# Editing a minibinder against a stress-response A/B barrel protein

The starting design, an 87-residue minibinder, laid its first helix across the target's sheet and paired a strand with that sheet's edge. The target was a stress-response A/B barrel domain-containing protein from Faecalibaculum.

Target sequence: MTHIVFFELKDPTPENREALVKILQKLNTEDVPMAQSFECGADILGSDRSLDAALVVKLPADQLEAYANDPYHCRIKTEMAPLLQRSMTVDFD

Starting design: SKEELLEDGMFIIKFAFSFADYFPDNKDLKKAAEEAEKILEDSKKNKDPEDKVKEKIQEAIDILKNALKKDYPGKFVAIAFHRGGGQ

Folding the sequences together gives this model.
Amino acid sequence: MTHIVFFELKDPTPENREALVKILQKLNTEDVPMAQSFECGADILGSDRSLDAALVVKLPADQLEAYANDPYHCRIKTEMAPLLQRSMTVDFD
Amino acid sequence: SKEELLEDGMFIIKFAFSFADYFPDNKDLKKAAEEAEKILEDSKKNKDPEDKVKEKIQEAIDILKNALKKDYPGKFVAIAFHRGGGQ
């Protein structure tokens, strides 16, 4: 399945976009073993109605709860939280 | 506040258009995003009270959900909006 997150920063400066992407880049399949792949960046959204960043995670459908509760993933979520105004998630197979 | 709610709505609309561009096989999602945008723009133009703005945002979300179910049958699982860091 594909798990996608779209992010909006509280303060969308170039510095804060870089900070968010650097935190997202810490996500990896060795520390989060149920994840098959991670892709992130500001440029994957499109130019005219750009959100600040997106994260695409591919994982087995029966592992979504384990992913949500993974300690490393949860530490990354905590690190991002002060920067974020809003997010939207979408899940599909 | 009403201003924050309207910003929440605009974010959801940006999400819908961004998602539609990322997954170009959607037939209904782009129209649904346009309908949802109109609902929220009309709510802003009409100066709806806060409770009515909340109702319009939920209506916009429901329109998007229904389009996702229609465009990706058996594939779409869920969407969720979070204020702050709920990923």

All structures and binding effects described here were computed by a prediction model, not measured in a laboratory.

On the binder's helix, Phe11, Phe15 and Phe19 covered a patch including target Phe6, Leu51, Met88 and Val90, while the binder's Glu7 and Asp8 formed salt bridges with target Arg86. The strand and its flanking loops made backbone hydrogen bonds along target Gln85 to Asp93. Throughout, residues belong to the binder unless marked as the target's.

## F11L/F17L/F23L/I79V

Predicted affinity fell sharply with F11L/F17L/F23L/I79V, and the candidate could not be placed reliably. All four side chains shrank, including Phe11, which had reached from target Leu51 to Met88. Lost hydrophobic coverage was a plausible cause.

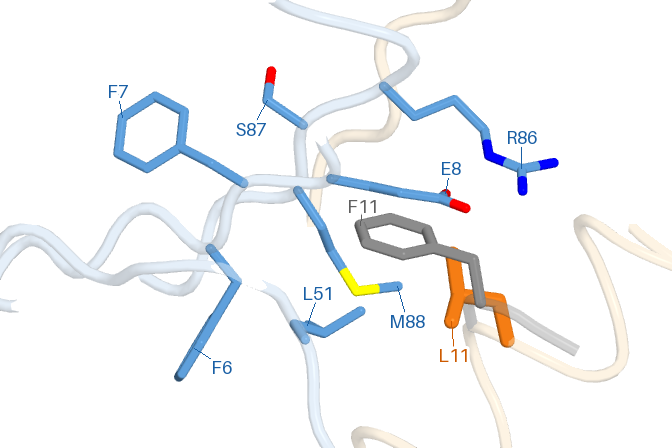
F11L is shown by target Leu51 and Met88, with the old side chain gray, the new one orange and target residues blue. Only one of the repeated predictions is pictured each time, with dashes for its possible hydrogen bonds; only those that persist from model to model count as bonds in the text.

## Y72H/F76L

Y72H/F76L was expected to be a stronger binder and became the baseline. Tyr72 had made no lasting contact, whereas His72 lay against target Phe92 and hydrogen-bonded to the backbone of target Asp93. Leu76, like Phe76, only grazed the target. Leu68 also gained contact with target Phe92, while Phe23 left target Ile4. The pair probably helped by enclosing the target's C-terminal end.

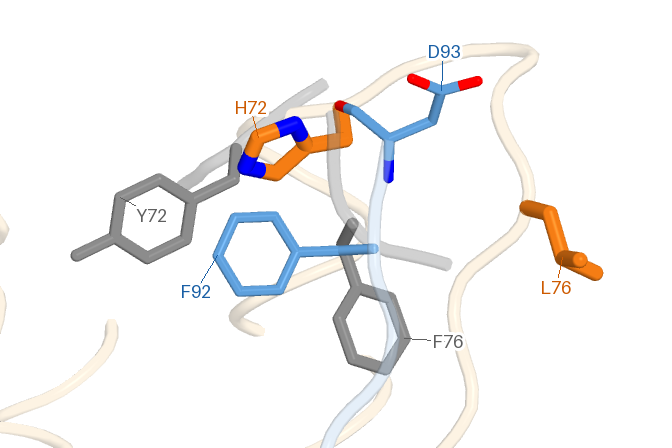
Y72H and F76L are shown by target Phe92 and Asp93, with the old binder laid onto the new pose.

## E7D/F11Y/Y22F/E37L

The edits E7D/F11Y/Y22F/E37L were predicted to be harmful. Asp7 kept the salt bridge to target Arg86, Tyr11 added hydrogen bonds to the target backbone, and Phe22 touched more hydrophobic residues. However, Leu37 gave up the salt bridge to target Arg49. That loss, or the cost of burying Tyr11's hydroxyl, may have outweighed the gains.

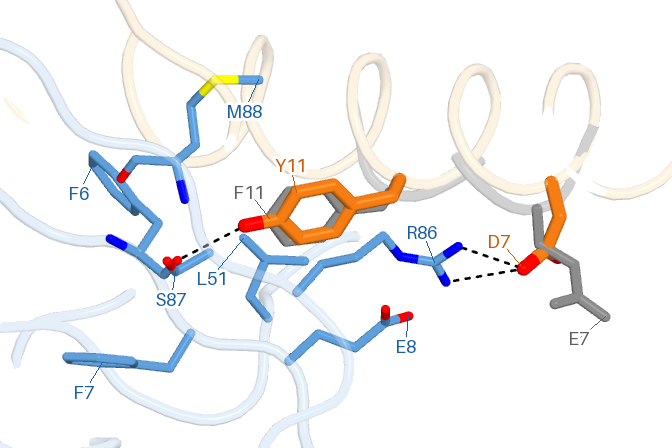
F11Y and E7D are shown with target Phe6, Arg86 and Met88.

## A78S/A80T

Predicted affinity stayed about level with A78S/A80T, so the baseline stood. Both positions kept their backbone pairing with the target, which needs no particular side chain. Ser78 added a hydrogen bond to target Asp91, perhaps merely replacing one to water.

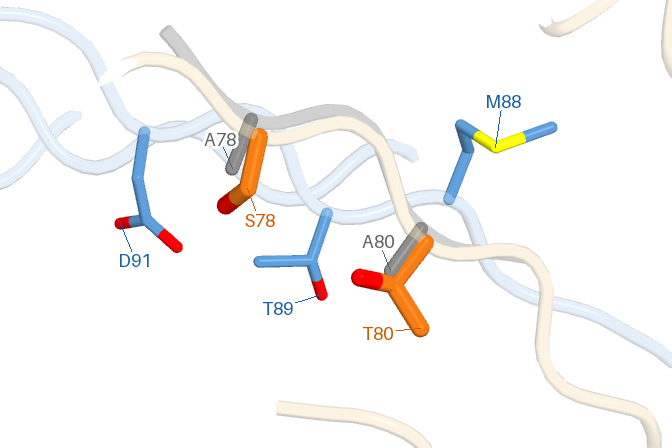
A78S and A80T appear beside target Thr89 and Asp91.

## F15Y/F17Y/F19G/A78L

F15Y/F17Y/F19G/A78L was expected to be a much weaker binder, with no dependable bound structure. Phe15 and Phe19 had both covered target Phe6 and Val90. Glycine removed one ring and may have loosened the helix, while Tyr15 brought a hydroxyl to a greasy site.

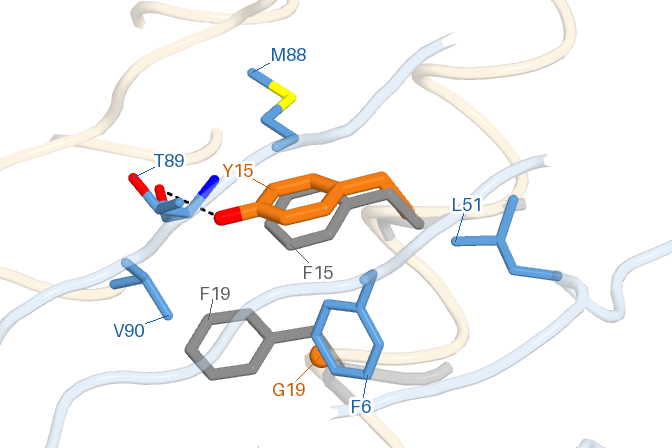
F15Y and F19G are shown near target Phe6, Met88 and Val90.

## E7K/D21A/A78S/A80T

With E7K/D21A/A78S/A80T, predicted affinity rose, and all four edits joined the baseline. Ala21 settled against target Leu45, which Asp21 had only brushed. Lys7 lost the salt bridge to target Arg86, but Glu4 formed one instead. Ser18, Ser78 and His82 gained hydrogen bonds to target Asp43, Asp91 and Thr89, respectively.

Because A78S/A80T alone had changed little, the gain probably required E7K, D21A or both. A methyl group should suit a leucine neighbor better than a carboxylate, although no candidate isolated that edit.

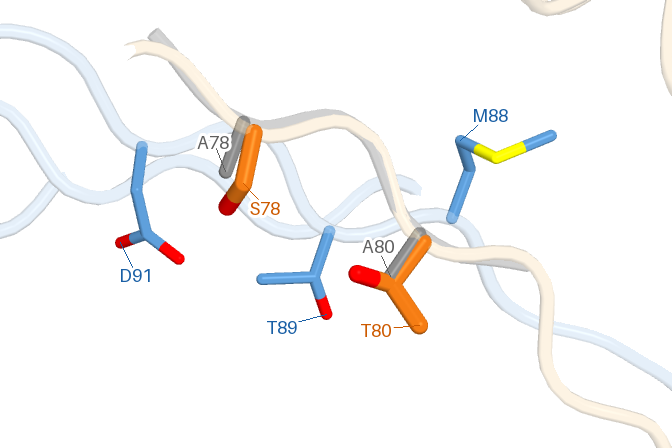
A78S and A80T are drawn with target Met88, Thr89 and Asp91.

## G9L/F17H/E37I/K65A

G9L/F17H/E37I/K65A was predicted to be harmless, with no clear benefit, and was not kept. Ile37 lost the salt bridge to target Arg49, while His17 stayed against that arginine and added a hydrogen bond, possibly compensating. Positions 9 and 65 remained off the interface.

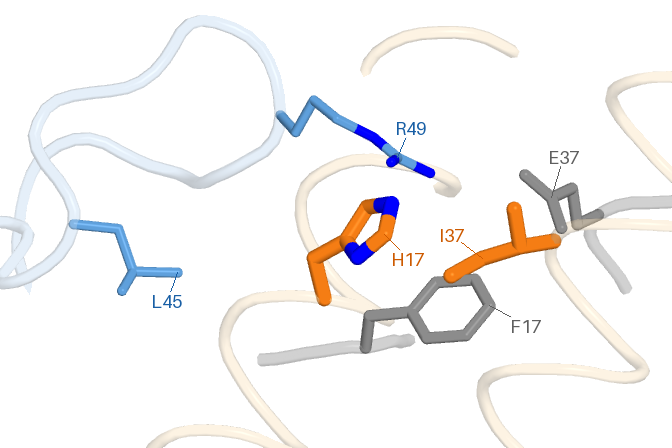
F17H and E37I are shown near target Leu45 and Arg49.

## D8G/F11I/F17H/F81N

Predicted affinity fell steeply for D8G/F11I/F17H/F81N, and its placement was uncertain. Asp8, Phe11 and Phe81 had all engaged target Arg86, and both rings had touched target Met88. Since His17 had been tolerated earlier, stripping this cluster was the likelier cause.

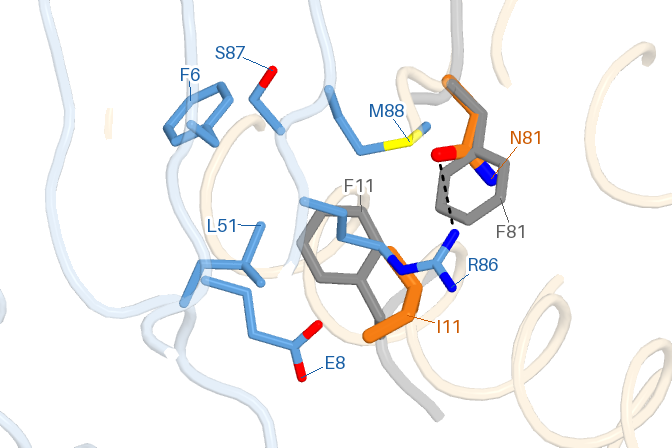
F11I and F81N appear with target Arg86 and Met88.

## I12Q/V53I

The pair I12Q/V53I was predicted to be very harmful. Gln12 pressed on target Met88, which Ile12 had only skimmed, and position 53 stayed away from the target. Phe19 shifted from target Val90 to target Phe92, which Phe23 no longer touched. These contacts did not clearly explain so large a drop; disturbed packing within the binder was one possibility.

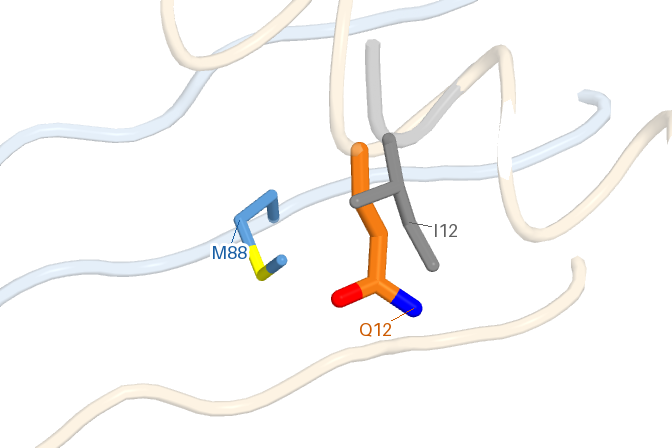
I12Q is shown beside target Met88.

## K47G/E59K

K47G/E59K left predicted affinity essentially unchanged and was not carried forward. Neither position, one in a loop and one in the third helix, held a target contact before or after, which probably explained the tolerance.

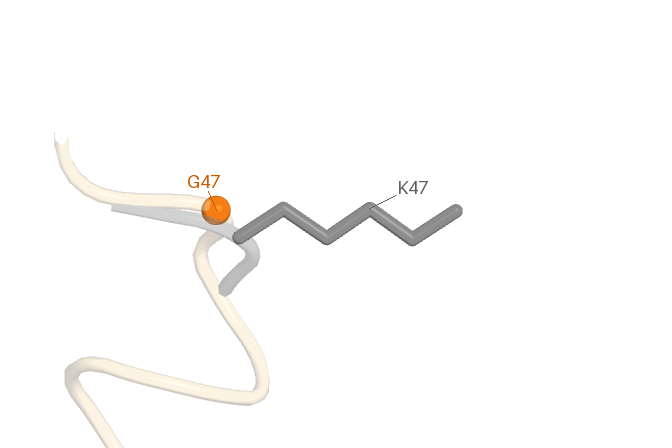
K47G is shown with no target residue close enough to draw.

## F11W/F15M/H82F/G86E

F11W/F15M/H82F/G86E was expected to give a far weaker binder. Trp11 hydrogen-bonded to target Glu8 but left target Leu51, and Met15 kept target Phe6 while losing target Met88 and Val90. Phe82 traded a hydrogen bond to target Thr89 for packing, and Glu86 found no steady partner. Poorer coverage of the hydrophobic patch seemed a likely reason.

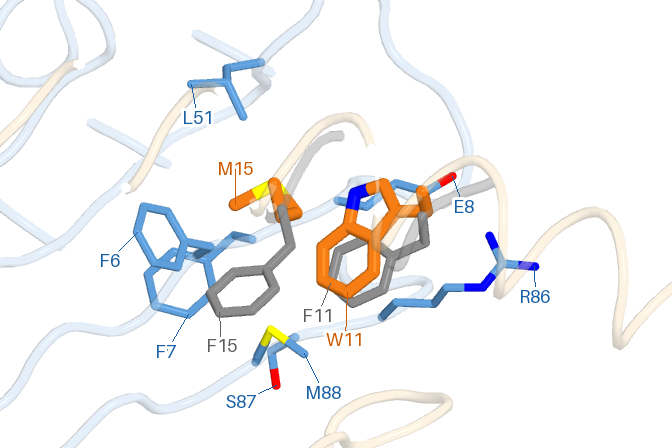
F11W and F15M are drawn with target Phe6, Glu8, Leu51 and Met88.

## F11Y/F15V/Y22F/K75E

After F11Y/F15V/Y22F/K75E, predicted affinity fell a long way. Tyr11 and Phe22 again added contacts, but the smaller Val15 did not reach target Val90, and Glu75 put a negative charge beside target Asp93. Either change could have deepened the loss seen in the earlier candidate containing F11Y/Y22F.

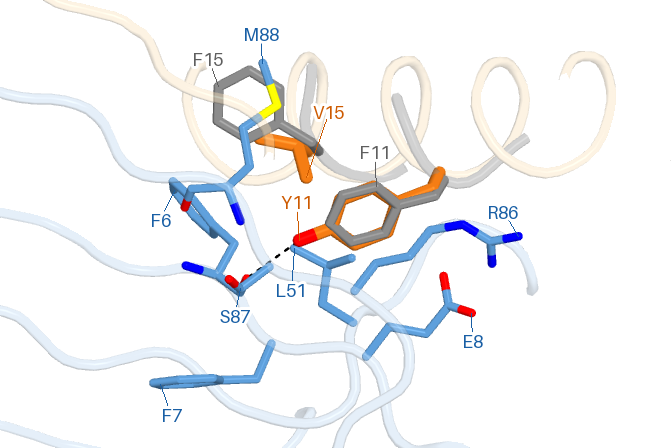
F11Y and F15V are shown by target Phe6, Leu51 and Met88.

## F11Q/F17R/F19I/H72F

F11Q/F17R/F19I/H72F was predicted to be severely harmful. Gln11 hydrogen-bonded to target Glu8 but abandoned target Leu51 and Met88, and Ile19 lost target Val90. Arg17 faced the like charge of target Arg49, while Phe72 could not keep histidine's hydrogen bond to target Asp93. Each was a plausible contributor.

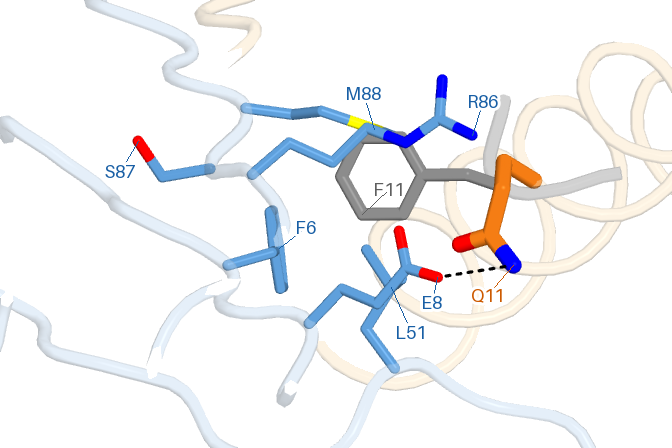
F11Q appears with target Glu8, Leu51, Arg86 and Met88.

## F19W/S78A/F81Q/R83E

With F19W/S78A/F81Q/R83E, the candidate was expected to be a much weaker binder. Trp19 extended to target Phe92, which Leu68 stopped touching. Gln81 lost the ring's contact with target Arg86, although Glu83 now lay against it, and Ala78 lost a hydrogen bond to target Asp91. Alanine at 78 had served about as well earlier, so crowding at 19 or the missing ring at 81 seemed likelier causes.

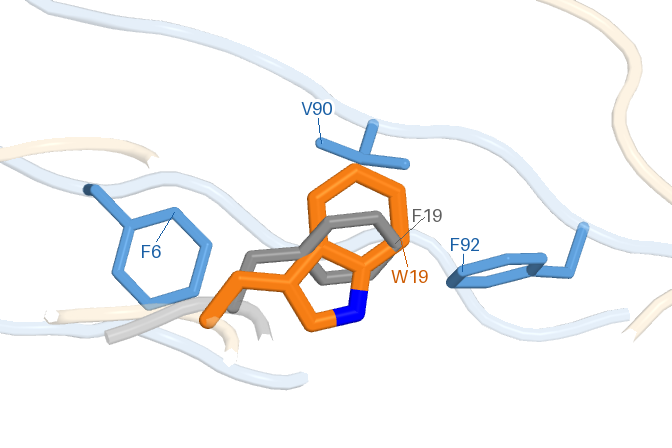
F19W is shown with target Phe6, Val90 and Phe92.

## E4M/F11M/F23L/G84V

Predicted affinity fell with E4M/F11M/F23L/G84V. Met4 lost the salt bridge to target Arg86. Leu23 still touched target Phe92, but Leu68 and His72 no longer did, while Val84 kept its backbone pairing and added packing. Met11 retained the ring's partners except target Glu8, which may have limited the damage.

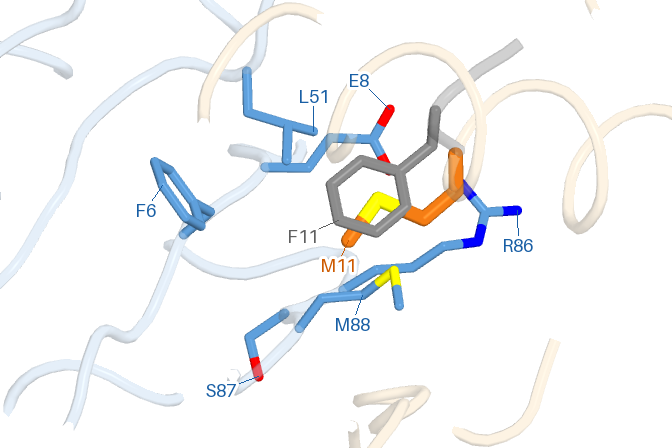
F11M is drawn by target Glu8, Leu51 and Met88.

## E4K/K14G/F17W/F19G

The combination E4K/K14G/F17W/F19G was predicted to be highly harmful and yielded no trustworthy complex. Glu4 had paired with target Arg86, Lys14 and Phe17 had rested on target Arg49, and Phe19 had covered target Phe6 and Val90. Reversing a charge and putting two glycines in the helix probably undermined both contacts and fold.

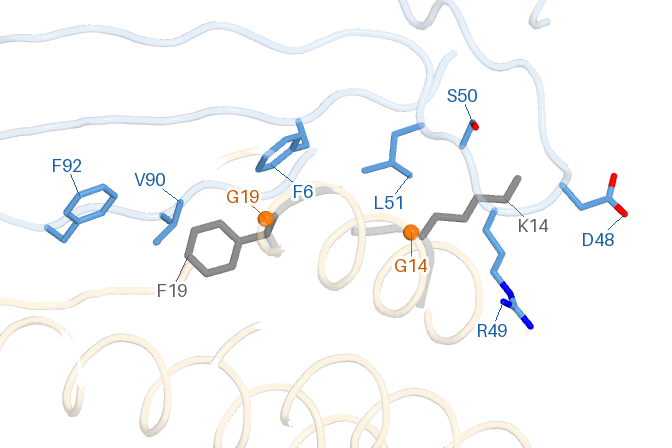
K14G and F19G are shown near target Phe6, Arg49, Leu51 and Val90.

## The design with E7K/D21A/Y72H/F76L/A78S/A80T

The best design combined Y72H/F76L with E7K/D21A/A78S/A80T. It was expected to be a stronger binder than the start, and its interface was modelled with confidence.

Final design: SKEELLKDGMFIIKFAFSFAAYFPDNKDLKKAAEEAEKILEDSKKNKDPEDKVKEKIQEAIDILKNALKKDHPGKLVSITFHRGGGQ

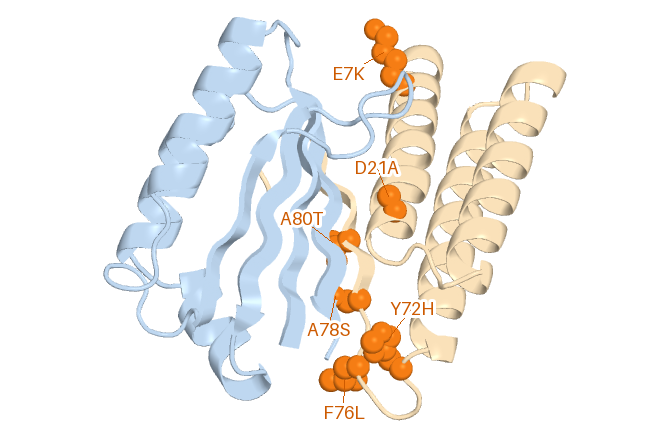
The final complex is shown with the target pale blue, the binder pale orange and side chains that differ from the start as orange spheres.

## What the predictions favored

The predictions favored phenylalanines at binder positions 11, 15, 19 and 81, covering target Phe6, Leu51, Met88 and Val90, beside a strand paired with the target's edge. That strand accepted alanine or small hydroxyl-bearing residues at 78 and 80. Around this core, they favored acids at 4 and 8 facing target Arg86, a small nonpolar residue at 21 against target Leu45, and a hydrogen-bonding ring at 72 by target Phe92 and Asp93.

Because edits came in groups, these preferences remained inferences. The predictions argued against replacing the core phenylalanines, putting glycine in the contact helix, making position 12 polar, or placing like charges beside target Arg49 or Asp93. Extra hydrogen bonds did not rescue candidates that gave up hydrophobic coverage.